Nanobody substitutions against a PilZ domain-containing protein

The site on this PilZ domain-containing protein from Zetaproteobacteria poses a mixed chemical problem. Its strands place an aspartate and an arginine among glycines and aromatic side chains, and an arginine-rich loop lies alongside. A binder has to cover nonpolar surface while satisfying any polar groups it buries. All structures and binding effects described here are computed predictions, not measurements.

Target sequence: MSSERRSNGRRALEFPSGSKLSIYSNGHPVNILKVQDISPFGIGLQLDRRLDNGCRISLSYQRGTTAIEVHGTVVWSSVTAAGSDNESAAFRVGIYLQEDQSALNVTLFNAITAG

Starting nanobody, numbered sequentially along the chain: QVQLVESGGGLVQAGGSLRLSCAVSGRTSSIYDVGWFRQAPGKEREFVAGIDWSDGTTYVADSAKGRFTISRDNAKNSVYLQMDSLKPEDTALYYCAAGEYRMTELRFHPLFYQYWGQGTQVTVSS

Predicted starting complex, target first:
């Protein structure tokens, strides 16, 4: 199942087949549970660990031979409490992408939303 | 590009009402979200209410739930914020903003909006 992302009120982002998006803080990977939002300016994520406001991060996208790395800063974060039994809390973050890399930010946006 | 012009601010006593308007013009077909933000002196700009430009779904901050209602007039390309039961802590400069990219959680943070009006002052006296 695939879905189109741009321009029409689509609800969930669905990545192209064979792609992987990773986020790193201080060189350490953090697991992405869900990508909530994406634009050339920012990305909203659910993570398995806390990242605090002001934290600098890198995002790495890979699909086949295509690899794109961009950088950003956490500008808000929140924790969704476990709503039911035996599940972990979800850590939500909004990341503002570094403006001086705008061409890479657009390339990442296009790569993710093309599929 | 997109232009936003706010109106309807003013001085009102606590418990009163105001209706803010935001006229949206320019490339309105590129807009996904319109939101109202406010900024009190010495505080950061905060989300008040927003509306999905395509399907009309509305979002209201917890501090304004039950008191504020956001709506859109498609024919006039205008967005309204009806503010009832106003409190002194609602005193702020109110901004209309528009975003060109679909947002869910990012819509609550001002950094992800590309177009801004100049603001309209709301002052609530006790």

The starting interface is almost all CDR3. Binder T104, E105 and L106 make backbone hydrogen bonds to target D37. Binder Y101 rests against target S39, P40, F41 and F109, while binder H109, L111 and F112 cover the surface around target V75. Each mutant is made from the best design so far, the baseline, and compared with it.

Mutant 1. The prediction for D55L in CDR2, with R102Y and Q114H in CDR3, places the mutant about level with the baseline. The leucine only grazes target R10, the tyrosine keeps the old contact with target R10 but not G9, and the histidine lies against target F41 as the glutamine does. Binder L106 loses target G44. Little changes overall, and none of the substitutions is kept.

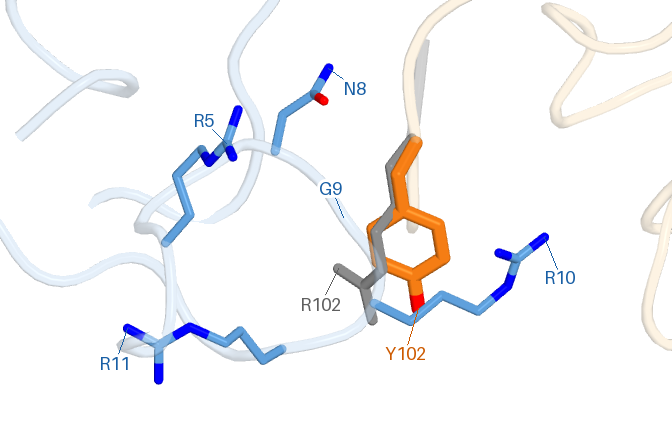
R102Y near target G9, R10 and R11, with the old side chain gray, the new one orange and target residues blue. Each close-up shows one of several predicted models, with close polar atoms joined by dashes; the text counts only contacts that most of the models share.

Mutant 2. The L111N variant, in CDR3, is predicted to bind about as well as the baseline. Leucine touches target V75 and Y96, whereas asparagine retains only Y96. A fully nonpolar side chain therefore seems unnecessary here, but the baseline stays as it is.

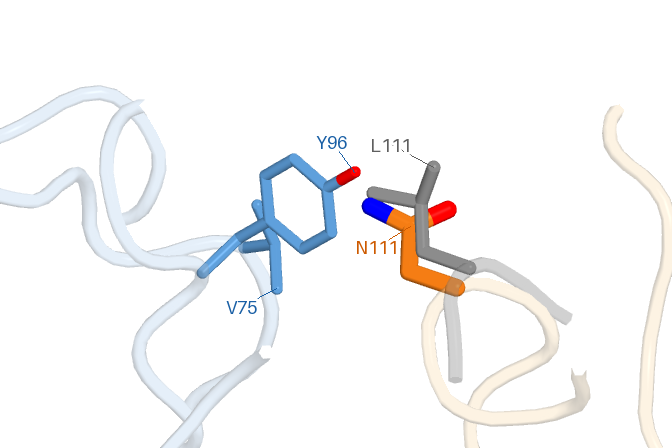
L111N beside target V75 and Y96.

Mutant 3. The CDR3 combination M103F, L106E and H109F appears strongly detrimental to predicted binding. In the baseline, the methionine brushes target D37, the leucine covers target D37, I43 and G44, and the histidine meets target V75 and W76. The mutant cannot be placed reliably and is discarded. A carboxylate beside target D37 is a plausible liability, though the three effects cannot be separated.

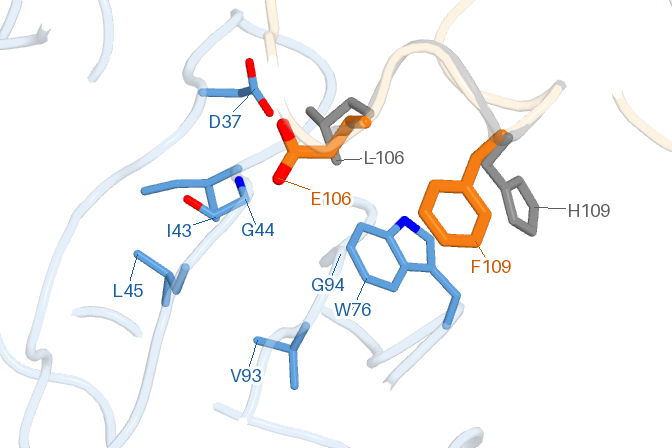
L106E and H109F superposed on the baseline pose, with target D37, G44 and W76.

Mutant 4. With E105H in CDR3, modelled engagement of the target weakens. The glutamate lies against target Q36 and W76 and forms a salt bridge with target R92. A largely neutral histidine would forfeit that pairing and may fit poorly, although there is no dependable pose to confirm it. The glutamate stays.

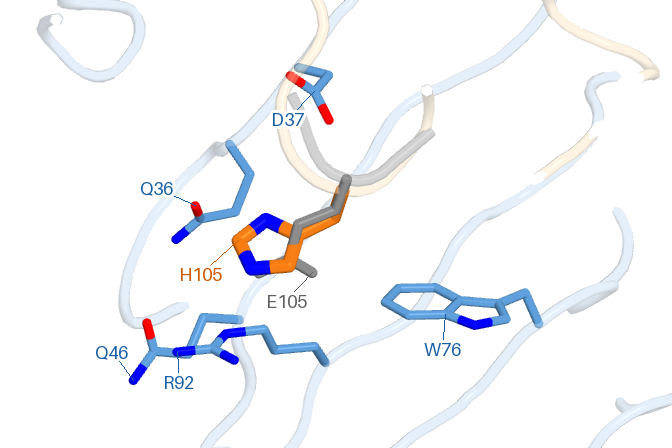
E105H among target Q36, D37, W76 and R92.

Mutant 5. A single change is made in CDR3, L106N, and the predicted outcome is a large improvement. Asparagine keeps the packing and backbone hydrogen bond with target D37, gives up target I43 and G44, and adds a hydrogen bond to target W76. As the pose shifts, binder T104 gains a hydrogen bond to the backbone of target Q36, and binder F112 leaves target F41. The new polar contacts probably outweigh the lost packing. This becomes the baseline.

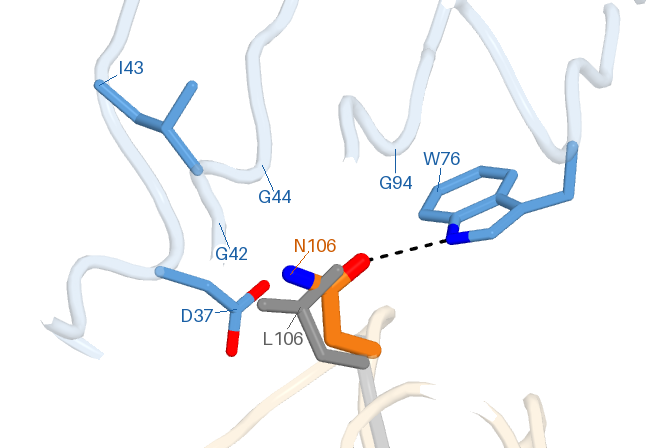
L106N with target D37, I43, G44 and W76.

Mutant 6. Modelling puts D52E and Y59Q in CDR2, with T104D and F108M in CDR3, below the baseline. In a shifted pose, binder E52 pairs with target R10 and binder Q59 hydrogen-bonds to target S3, both replacing glancing contacts, while position 108 remains peripheral. Binder D104 gains a salt bridge to target R5 but loses the threonine's side-chain hydrogen bonds to target Q36 and D37. Contacts near the target's N-terminus may be poor compensation for those on the strand, and the set is dropped.

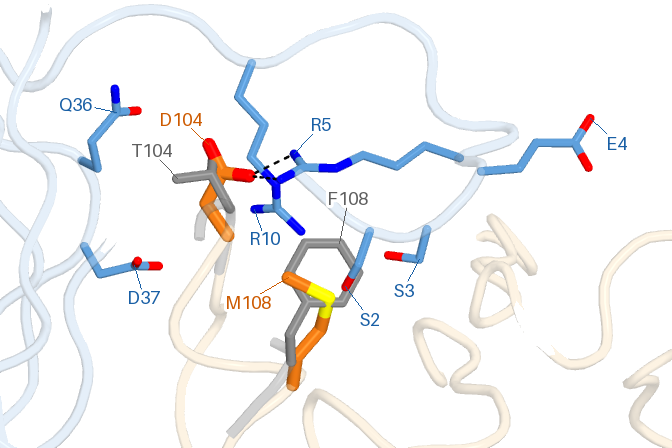
T104D and F108M with target S3, R5, Q36 and D37.

Mutant 7. The variant carrying T57Y in CDR2 and H109M and L111T in CDR3 is expected to bind far worse. Position 57 has no stable contact either way. The pose moves, and binder positions 109 and 111 lose their hold on target V75, W76 and Y96. Uncovering that patch is a likely cause, but no single substitution can be blamed. None is retained.

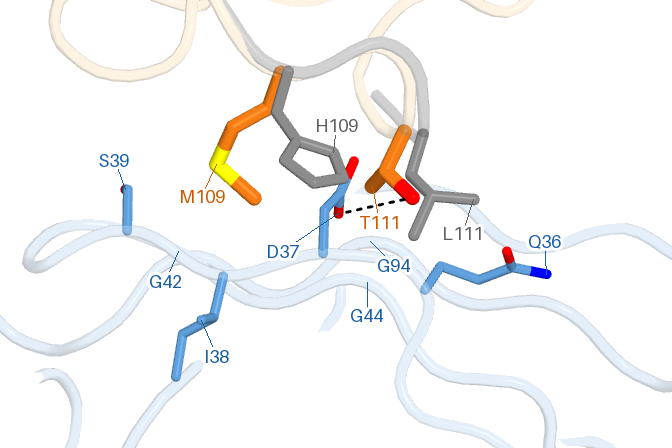
H109M and L111T, with the old binder superposed on the new pose and target D37, G42 and G94 drawn.

Mutant 8. F112W in CDR3 appears, by prediction, severely harmful to binding. The phenylalanine sits against target G42, V75, G94, I95 and Y96, where the glycines should let a ring approach the backbone closely. The larger indole may not fit, though the mutant gives no trustworthy pose. Phenylalanine is kept.

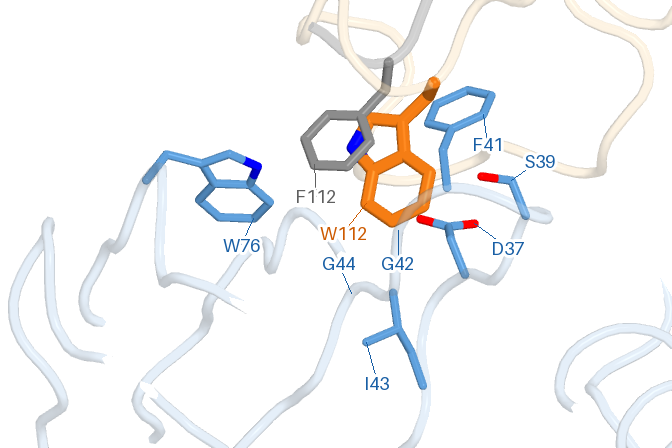
F112W with target F41, G42, I43 and W76.

Mutant 9. With Y59E in CDR2 and F108H and L111I in CDR3, predicted engagement falls sharply. The original aromatics only skim the target around R5, while the leucine contacts target V75 and Y96. No convincing pose emerges, and these modest contacts do not explain so large a loss. The baseline stands.

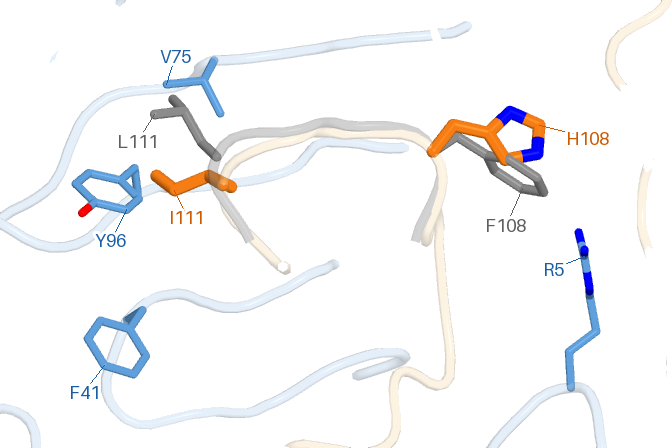
L111I and F108H overlaid on the baseline pose, with target R5, V75 and Y96.

Mutant 10. The binder receives R107Q in CDR3, and the computed result is a steep decline. The arginine lies close to target R6, so removing its charge might be expected to relieve repulsion. Instead, the mutant has no well-defined pose. The contacts offer no explanation, and the arginine stays.

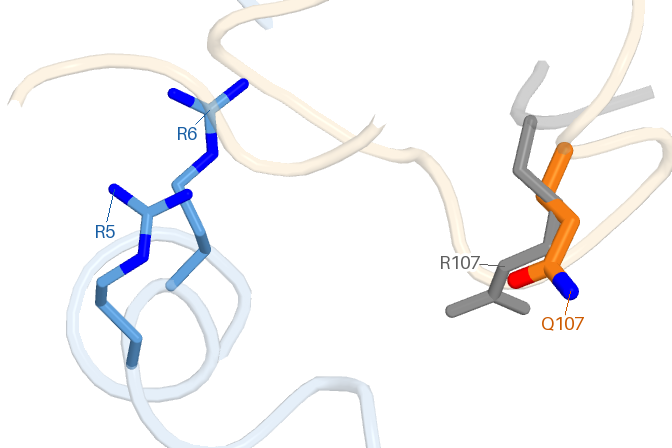
R107Q near target R5 and R6.

Mutant 11. The calculation ranks Y32E in CDR1, with R102Q and E105L in CDR3, above the baseline. The pose shifts, and position 32 loses a faint contact with target N8. Position 102 moves from target R6 and N8 to R10 and hydrogen-bonds to the backbone of target R11. The leucine gives up the glutamate's salt bridge, by now with target R5, but keeps target W76 and R92 and adds Q36, G44 and L45. These gains seem to outweigh the losses, which include the bond from binder T104 to target Q36. All three substitutions are carried forward.

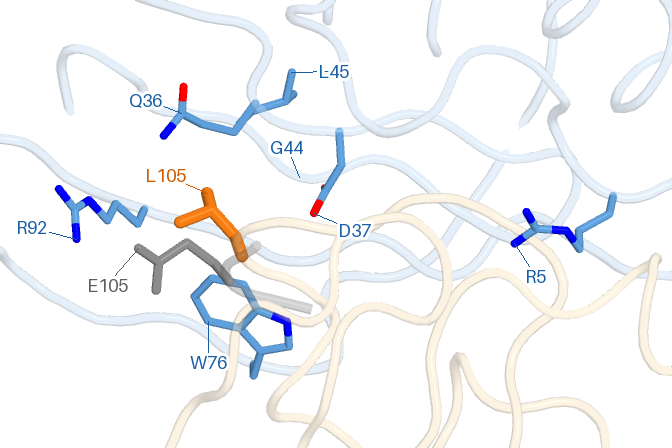
E105L among target Q36, G44, L45, W76 and R92.

Mutant 12. The S30A variant, in CDR1, is modelled as binding about equally well. Neither side chain makes a lasting target contact. Binder Q102 loses its hydrogen bond to target R11 at no evident cost, and the baseline is unchanged.

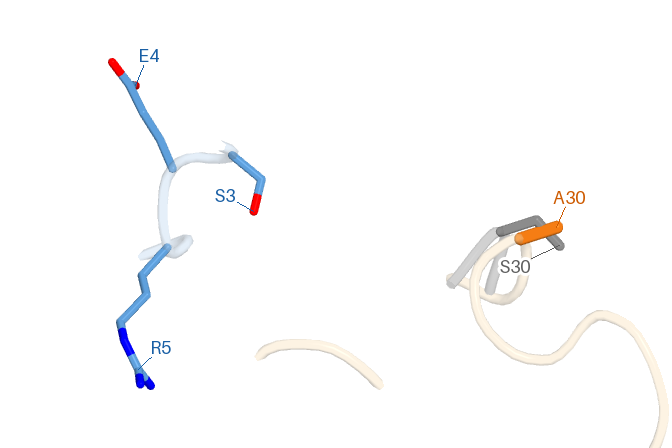
S30A with target S3, E4 and R5.

Mutant 13. E32Y in CDR1, with M103N, L105D and L111N in CDR3, appears beneficial to predicted binding. The restored tyrosine now lies against target R10 and makes a backbone hydrogen bond to it. Binder N103 keeps its own backbone bond to that arginine and adds contact with target D37. Binder D105 trades target G44 and L45 for a salt bridge with R92, while binder N111 still touches target V75 and Y96. Binder T104 also gains a hydrogen bond to target Q36. The richer polar network probably accounts for the gain, and the whole set enters the baseline.

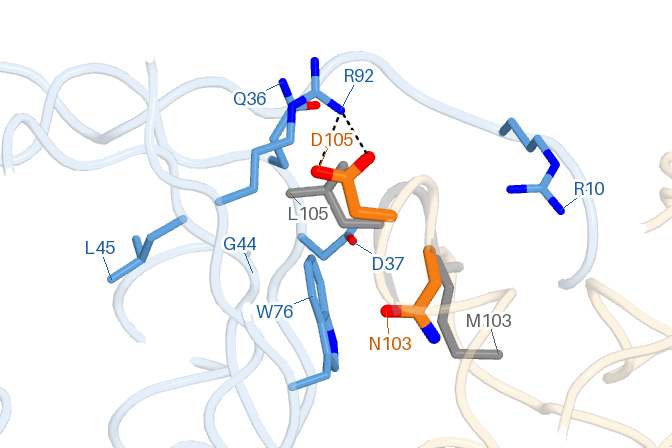
L105D and M103N with target R10, D37, W76 and R92.

Mutant 14. With Y32Q and D33Q in CDR1, W53Q in CDR2 and N103W in CDR3, computed engagement drops steeply. Target R10 loses its contacts with binder positions 32, 33, 52 and 103, including the salt bridge from D33. In the altered pose the new tryptophan covers target D37, I38, S39 and G42, while position 53 remains out of contact. That packing apparently cannot replace the network around the arginine, so the mutant is set aside.

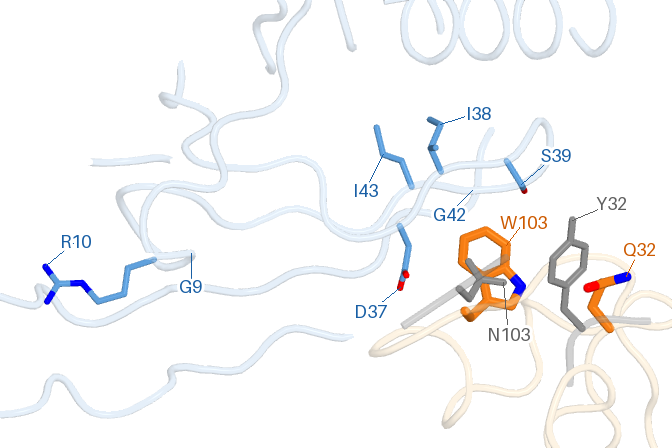
N103W and Y32Q with target R10, D37, I38 and S39.

Mutant 15. N103R is introduced alone in CDR3, and the predicted outcome is a large decline. The asparagine contacts both target R10 and D37. Arginine could in principle pair with the aspartate, but its length and its charge near target R10 may count against it. Without a reliable pose this remains an inference. Asparagine is retained.

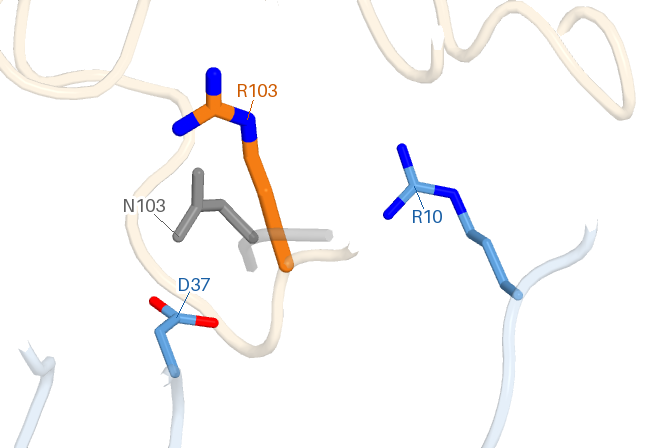
N103R superposed on the baseline pose, with target R10 and D37.

Mutant 16. Prediction places Y32G in CDR1, with D105P and N106T in CDR3, far below the baseline. The replaced residues engage target R10, R92 and W76 respectively, and the latter two also make backbone bonds to target D37. Proline lacks an amide hydrogen and could disturb that pairing, but the pose is uncertain and the causes are entangled. None is kept.

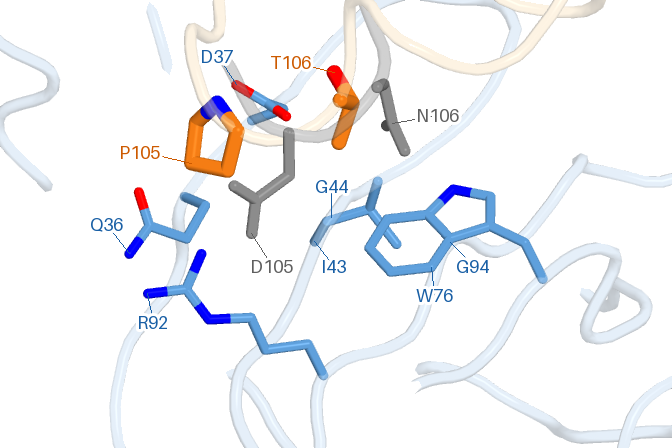
D105P and N106T overlaid on the baseline pose, with target D37, W76 and R92.

The best design overall is mutant 13, which has a confidently modelled interface and is predicted to bind far better than the start. Its net substitutions are R102Q, M103N, E105D, L106N and L111N.

Final sequence: QVQLVESGGGLVQAGGSLRLSCAVSGRTSSIYDVGWFRQAPGKEREFVAGIDWSDGTTYVADSAKGRFTISRDNAKNSVYLQMDSLKPEDTALYYCAAGEYQNTDNRFHPNFYQYWGQGTQVTVSS

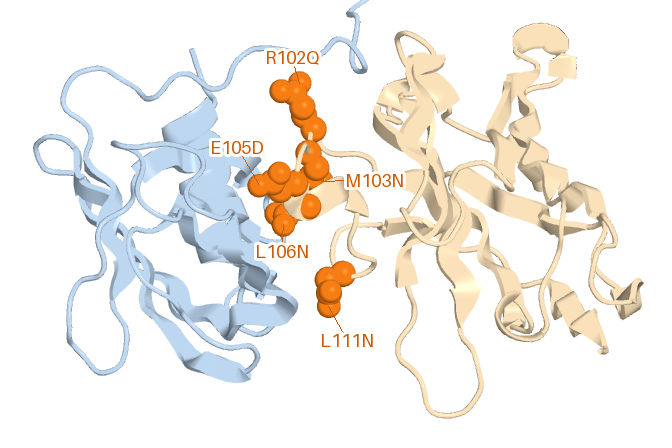
The final complex, with the target pale blue, the binder pale orange and side chains that differ from the start as orange spheres.

The predictions favor a CDR3 whose backbone at positions 104 to 106 pairs with target D37 and carries compact polar side chains. Binder T104 hydrogen-bonds to target Q36 and D37, and binder N106 to target W76, with L106N the only gain isolated to one substitution. At binder position 105, aspartate pairs with target R92, although leucine also features in an improved mutant, so charge there seems optional.

On one flank, the favored binder surrounds target R10 with its Y32, acidic D33 and D52, and neutral Q102 and N103. On the nonpolar surface, it sets Y101 against target P40 and F41, H109 against target W76, and F112 against target G42, V75 and Y96. Binder position 111 accepts leucine or asparagine.

The clearest things to avoid in the binder are arginine at 103, histidine at 105, glutamine in place of R107 and tryptophan at 112, each predicted to weaken binding on its own. The combined mutants also caution, less directly, against bulky aromatics at 103, acids at 104 or 106, proline at 105 and dismantling the contacts around target R10.